# Side-chain replacements in a nanobody designed against YbeY

The site considered here on endoribonuclease YbeY, from Desulfomicrobiaceae, mixed greasy side chains with charged and polar groups across helices and loops. A binder had to cover the former without burying the latter unpartnered. All structures and effects below were computed, and none came from a binding experiment.

Target sequence: MDIIVDTFADPRLPFSPSELADLVRCLARTLQISLHGLVVRITHDQEMAELHARFAGGLGPTNVLSFPTDDPGRLGDLVLSADTVAREAELYLQPFRAYAARLVAHGLLHLAGLPHGPEMDALTDLAVAQCVAEVPGFAWGEP

Starting nanobody: QVQLQESGGGLVQAGGSLRLSCAASGNTVSENANGWYRQAPGKEREFVAAILVGDKSAYADSVKGRFTISRDNAKNTVYLQMNSLKPEDTAVYYCASNLRKYWGQGTQVTVSS

In silico complex, binder last:
Amino acid sequence: MDIIVDTFADPRLPFSPSELADLVRCLARTLQISLHGLVVRITHDQEMAELHARFAGGLGPTNVLSFPTDDPGRLGDLVLSADTVAREAELYLQPFRAYAARLVAHGLLHLAGLPHGPEMDALTDLAVAQCVAEVPGFAWGEP
Amino acid sequence: QVQLQESGGGLVQAGGSLRLSCAASGNTVSENANGWYRQAPGKEREFVAAILVGDKSAYADSVKGRFTISRDNAKNTVYLQMNSLKPEDTAVYYCASNLRKYWGQGTQVTVSS
Repeated sequence: MDIIVDTFADPRLPFSPSELADLVRCLARTLQISLHGLVVRITHDQEMAELHARFAGGLGPTNVLSFPTDDPGRLGDLVLSADTVAREAELYLQPFRAYAARLVAHGLLHLAGLPHGPEMDALTDLAVAQCVAEVPGFAWGEP
Repeated sequence: QVQLQESGGGLVQAGGSLRLSCAASGNTVSENANGWYRQAPGKEREFVAAILVGDKSAYADSVKGRFTISRDNAKNTVYLQMNSLKPEDTAVYYCASNLRKYWGQGTQVTVSS
């Protein structure tokens, strides 16, 4: 099993679990990241705030957290807050689905061991540009 | 086993050009993400350029407009064309494949003022 997508019904989520999985597979293929044992979970601000405080020492919710693993057969977990992603997409005047794709790409690169910086930014932009055009649920402004 | 071998480095005057080559064996350059990195003495290795599956390319801000990454699938080789070289570009240049999984041994580039 190469990926588990764990999400809830939310009208702000303009993609199904299978569409999100297709995006993740495209991003990983493009970036040469193994998806073995990856879990992608969409959650709410309350749970995100608890995770953020417990595992990263932060206050309040954040858009995405990456949970790497010491198990070489497993990539790790990504957790996104639908609430934070929706607010930030509005604040930055970006379509929800394009912004979510950027956060997923960013999280995958973190799990692959890349630090924040110019390389991560460049690879994120490239992978999102490729995969937003290719994955049906993420093409040009469609939910 | 994937092996990468850089070549094309050397001494060049500021404003000059060099083309680095990264010959790959054990994988196919068109099917993998490839990158160039550099490490100046006493500094951390830094990103220079990448070319992804699907042939889109990205560059560090410090080299954008001066450097071009490309590949030749028939020769299974990745290139870095470096133009308008500056003394600050002096470093050992490394190619990498499968994102950052495989690395070459490096080739020295020295840009004299």

Residues were numbered sequentially along each chain, not by an antibody scheme. Each mutant was compared with the baseline, the best design up to that point.

## 1. Mutant K56R, R100Y

The binder's Lys56, in CDR2, grazed target Leu126, Ala129 and Gln130. Its Arg100, in CDR3, lay against target Leu114 and formed a salt bridge with Glu119. Replacing both was expected to reduce affinity greatly, and the baseline stood. No reliable pose emerged. Tyrosine cannot form that salt bridge, a plausible cause, although neither replacement was tested alone.

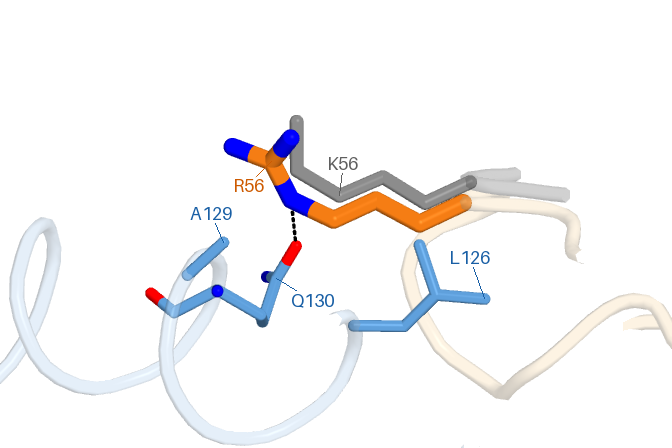
K56R near target Leu126, Ala129 and Gln130, with the old side chain gray, the new one orange and target residues blue. These views use one predicted model apiece and draw its polar contacts as dashes; some don't hold up in repeat predictions, and the text doesn't count them.

## 2. Mutant K56S, S57T

These replacements involved Lys56 and its CDR2 neighbour Ser57, which only brushed target Leu126. Affinity was expected to stay about the same, so neither was kept. Ser56 met Leu126 and hydrogen-bonded to Gln130, Thr57 remained marginal, and the binder's Ala58 lost its contact with Leu126. Gains and losses may have cancelled.

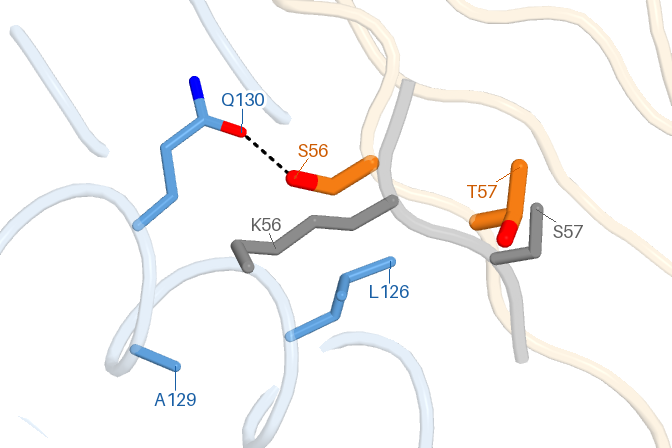
K56S and S57T beside target Leu126, Ala129 and Gln130.

## 3. Mutant V53I, G54D, N98H

All three original residues made only slight contact: CDR2 Val53 with target Arg29, Thr30 and Gln32, CDR2 Gly54 with Gln130, and CDR3 Asn98 with Gln32. The mutant was expected to reduce affinity and was set aside. It could not be placed with confidence, and such faint contacts did not explain the loss.

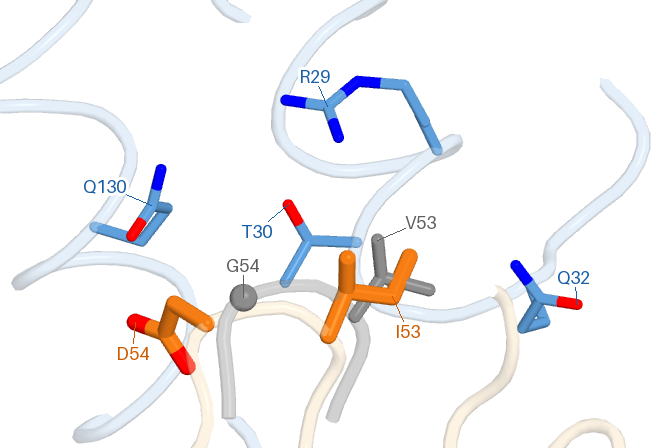
V53I and G54D with target Arg29, Thr30, Gln32 and Gln130.

## 4. Mutant N32Y, S57T, A58G

The binder's Asn32, in CDR1, rested on target Gln32. In CDR2, Ser57 skimmed target Leu126, while Ala58 sat against Ala122 and Leu126. Reduced affinity was expected, leaving the baseline unchanged. The binding geometry was uncertain. Since S57T had been tolerated in mutant 2, the bulk of Tyr32 or the missing methyl group at position 58 seemed likelier causes.

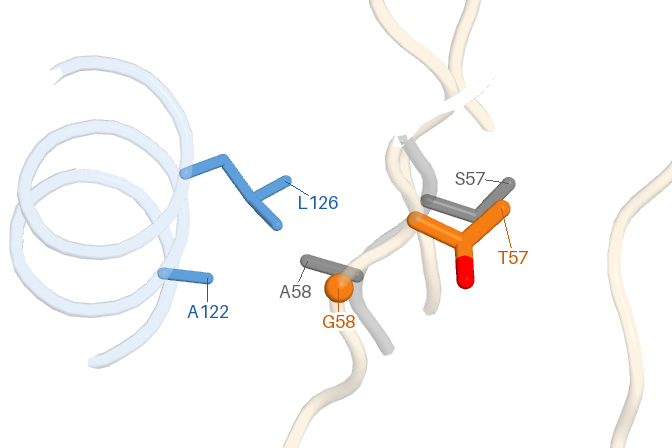
A58G and S57T near target Ala122 and Leu126.

## 5. Mutant A33L

The binder's Ala33, in CDR1, contacted target Gln32. This single replacement was expected to enhance affinity greatly and became the baseline. Leu33 reached target Leu31 as well as Gln32, with which it made a backbone hydrogen bond. The binder's Leu99 also gained contacts with target Ile33 and Leu109. The longer side chain probably buried more nonpolar surface and helped seat CDR3.

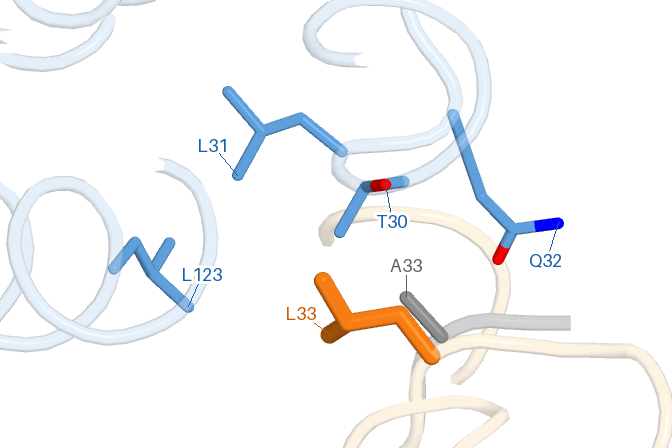
A33L among target Thr30, Leu31, Gln32 and Leu123.

## 6. Mutant S30G, L52I

CDR1 Ser30 had no persistent target contact, whereas CDR2 Leu52 lay on target Thr30 and Leu126. Together the replacements were expected to enhance affinity, and both were carried forward. Gly30 stayed out of contact. Ile52 kept both partners and added Gln130, to which the binder's Lys56 now hydrogen-bonded. Branching nearer the backbone may have fitted this helical surface better.

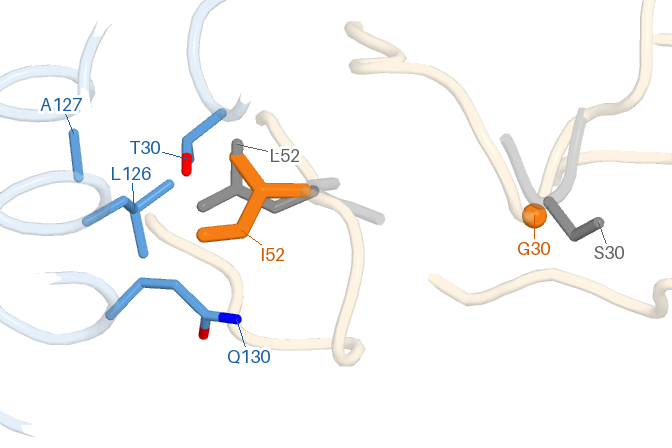
L52I and S30G, shown with target Thr30, Leu126, Ala127 and Gln130.

## 7. Mutant E31F, A58F

Phenylalanine replaced CDR1 Glu31, which grazed target Gln32, and CDR2 Ala58, which lay against target Ala122 and Leu126. A large reduction in affinity was expected, and the pair was dropped. No dependable complex was obtained. A ring may have been too large for the space at position 58, though E31F could also have contributed.

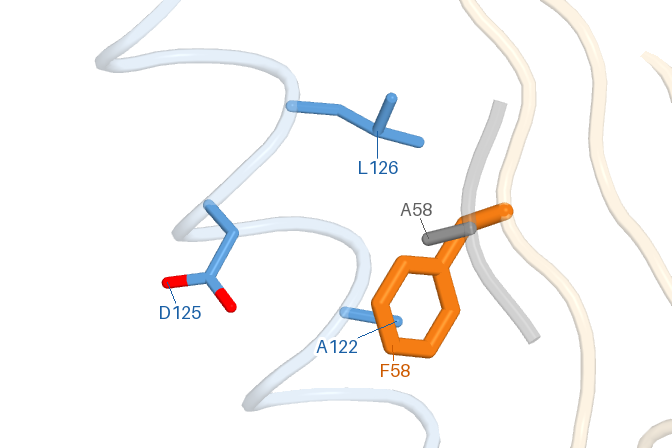
A58F next to target Ala122, Asp125 and Leu126.

## 8. Mutant G30S

The binder's Gly30, which had no lasting target contact, was returned to serine. Essentially unchanged affinity was expected, and glycine was retained. Ser30 likewise found no steady partner. This reversal suggested that L52I had supplied the gain in mutant 6.

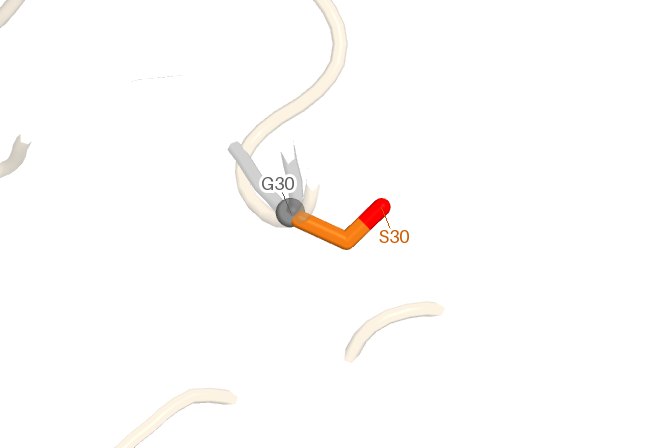
G30S, with no target residue near enough to draw.

## 9. Mutant L33A, V53Y, K56L

The binder's Leu33 contacted target Leu31 and Gln32, with a backbone hydrogen bond to the latter. Val53 just reached target Gln130, while Lys56 lay on Ala129 and hydrogen-bonded to Gln130. The combination was expected to enhance affinity and became the baseline.

Ala33 retained only slight contact, and Leu56 rested on Gln130. Tyr53 spread over target Arg29, Thr30 and Gln32, making a backbone-to-backbone hydrogen bond with Thr30 and another backbone hydrogen bond with Gln32. The binder's Gly30 and Glu31 gained backbone hydrogen bonds to Gln32, while its Asn32 lost its hold there. Framework Phe47 moved from target Ala122 to Pro118. The new network plausibly outweighed the loss of Leu33, but no replacement could be credited individually.

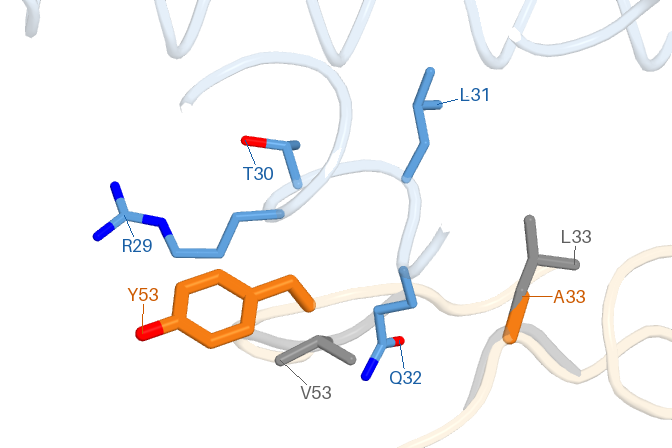
L33A and V53Y by target Arg29, Thr30, Leu31 and Gln32, with the old binder superimposed on the new pose.

## 10. Mutant Y53G, L99E

The binder's Tyr53 covered target Arg29, Thr30 and Gln32, and its CDR3 Leu99 contacted target Ile33 and Leu109. These replacements were expected to reduce affinity sharply and were discarded. The mutant had no credible pose. Removing the ring and placing a carboxylate among nonpolar side chains could each have been costly.

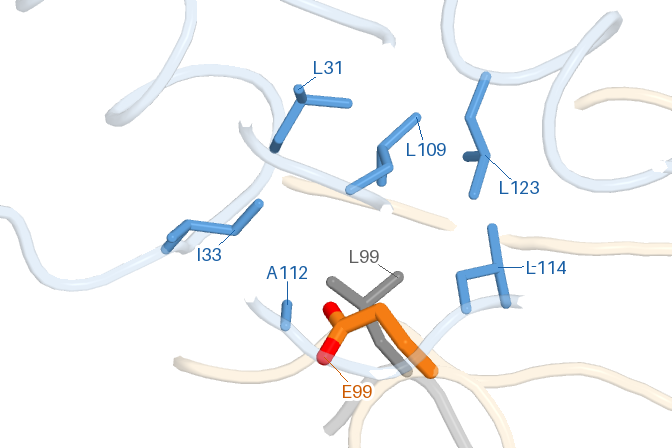
L99E amid target Leu31, Ile33, Leu109, Ala112, Leu114 and Leu123.

## 11. Mutant G30P, N32D

In CDR1, Gly30 made a backbone hydrogen bond to target Gln32, which the binder's Asn32 merely brushed. The expected effect was reduced affinity, so the baseline held. Pro30 lost the hydrogen bond, and Asp32 remained peripheral. Proline lacks an amide hydrogen and constrains the backbone, which may explain the result, although the added charge could also have mattered.

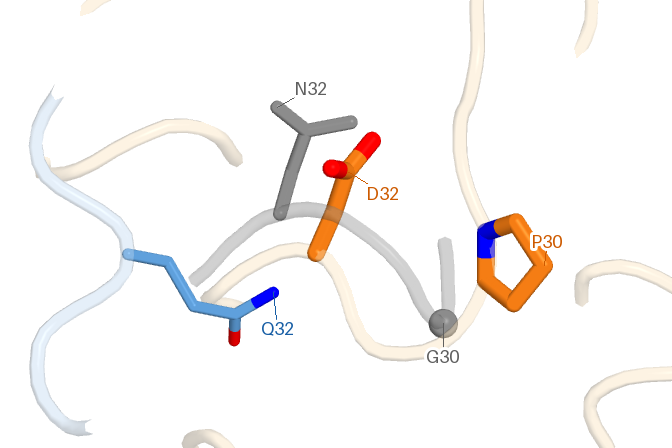
G30P and N32D near target Gln32.

## 12. Mutant G30A

Alanine alone replaced the binder's Gly30, a backbone hydrogen-bond partner of target Gln32. Little change in affinity was expected, and glycine stayed. Ala30 preserved the bond, consistent with an interaction that needed no particular side chain.

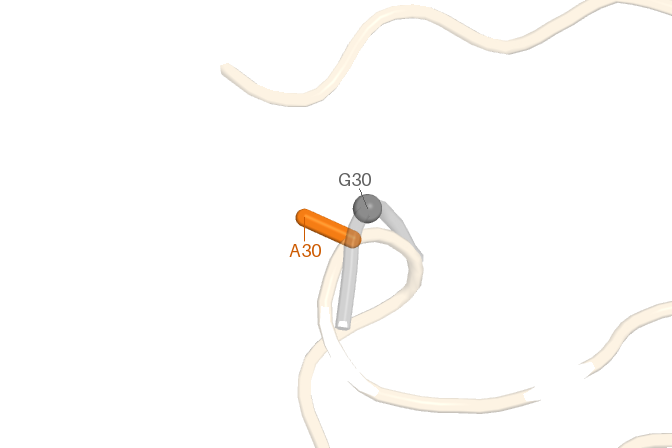
G30A, with no target residue close enough to be shown.

## 13. Mutant E31T, I52F

The binder's Glu31 made a backbone hydrogen bond to target Gln32, and its Ile52 sat against target Thr30, Leu123 and Leu126. The pair was expected to reduce affinity substantially and was not adopted.

Thr31 kept the bond, while Phe52 exchanged target Thr30 for Leu31. The binder's Phe47 shifted from Pro118 to Leu123, its Leu99 shifted from Leu109 to Leu114, and its Leu56 gained Leu126. The ring may have displaced the surrounding interface, though its effect was not isolated.

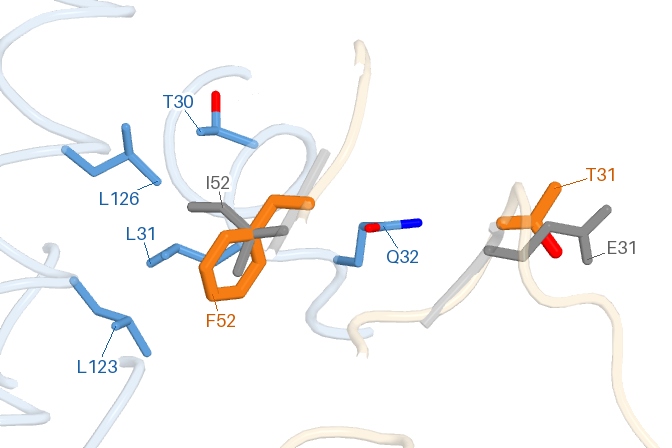
I52F and E31T with target Thr30, Leu31, Gln32, Leu123 and Leu126.

## 14. Mutant N32W, L99R

The binder's Asn32 skimmed target Gln32, and its Leu99 lay on target Ile33 and Leu109. Affinity was expected to fall, and the baseline remained. Trp32 gained no substantial contact. Arg99 hydrogen-bonded to the backbone of target Leu31 and Gln32 and touched Ile33 and Ala112, but lost Leu109. Those bonds perhaps failed to repay the cost of burying a charge.

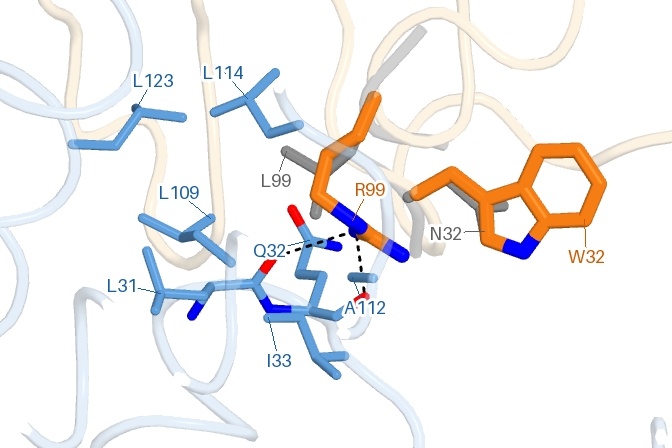
L99R and N32W with target Leu31, Gln32, Ile33, Leu109, Ala112, Leu114 and Leu123.

## 15. Mutant I52L, Y53T

In CDR2, Ile52 contacted target Thr30, Leu123 and Leu126, while Tyr53 engaged Arg29, Thr30 and Gln32. Replacing both was expected to reduce affinity, and neither change was kept. Leu52 retained only Leu123. Thr53 still met Thr30 and Gln32 but lost Arg29 and the backbone pairing with Thr30. Thinner coverage at both positions was the likely cause.

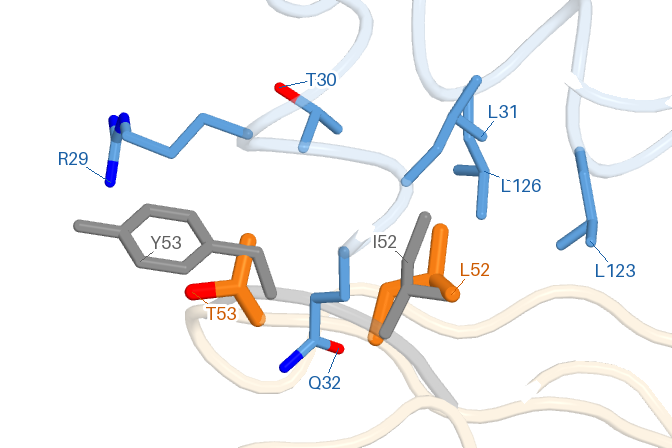
I52L and Y53T against target Arg29, Thr30, Leu31, Gln32, Leu123 and Leu126.

## 16. Mutant I52L, L56F, L99F

The binder's Ile52 lay on target Thr30, Leu123 and Leu126, its Leu56 on Gln130, and its Leu99 on Ile33 and Leu109. A large reduction in affinity was expected, and the baseline was kept.

Leu52 traded target Thr30 for Leu31, Phe56 added Leu126, and Phe99 added Leu31, Ala112, Leu114 and Leu123. However, the binder's Phe47 lost Pro118 and its Arg100 lost Leu114. The larger side chains may have crowded the interface, so that broader contact did not mean a better fit.

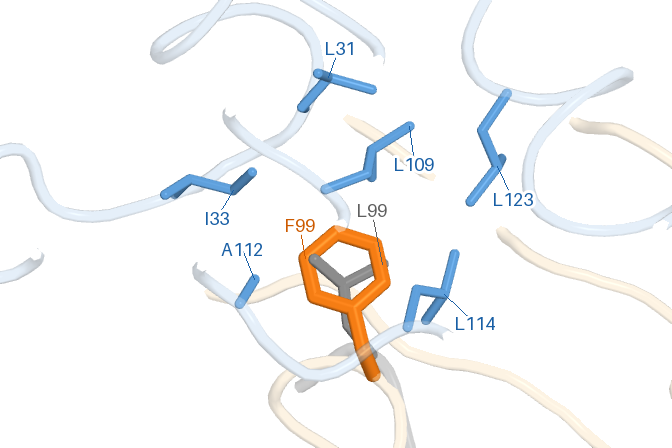
L99F surrounded by target Leu31, Ile33, Leu109, Ala112, Leu114 and Leu123.

## What the target asked of a binder

The best design was mutant 9, which differed from the start by S30G, L52I, V53Y and K56L. Its interface was modelled with confidence, and it was expected to have much higher affinity than the starting nanobody.

Final sequence: QVQLQESGGGLVQAGGSLRLSCAASGNTVGENANGWYRQAPGKEREFVAAIIYGDLSAYADSVKGRFTISRDNAKNTVYLQMNSLKPEDTAVYYCASNLRKYWGQGTQVTVSS

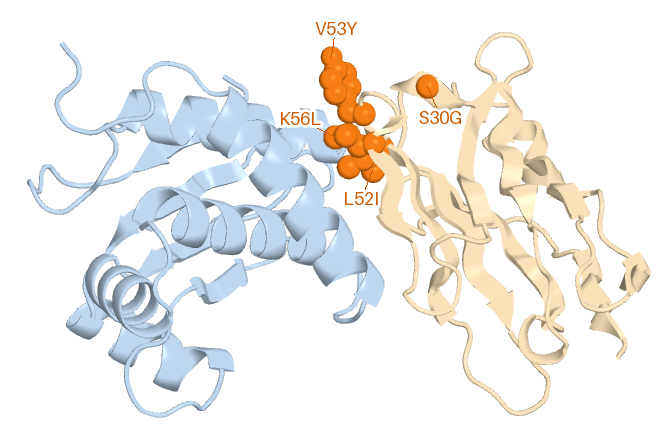
The final complex, with the target pale blue, the binder pale orange and side chains differing from the start as orange spheres.

The predictions favored medium-sized aliphatic residues on the nonpolar surface: binder Ile52 against target Thr30, Leu123 and Leu126, and binder Leu99 against target Ile33 and Leu109. They favored a broad ring, Tyr53, over target Arg29, Thr30 and Gln32, with backbone hydrogen bonds from CDR1 and CDR2 securing that edge. Binder position 30 accepted glycine or alanine in this pose. Target Glu119 was met by a salt bridge from Arg100, a hydrogen bond from framework Tyr37 and contact with Phe47, while Leu56 rested on target Gln130.

The predictions disfavored mutants with phenylalanine at binder positions 52, 58 or 99, a charge at 99, proline at 30, a small residue in place of Tyr53, or loss of Arg100. Each of these came with other replacements, so the individual cautions remained inferences.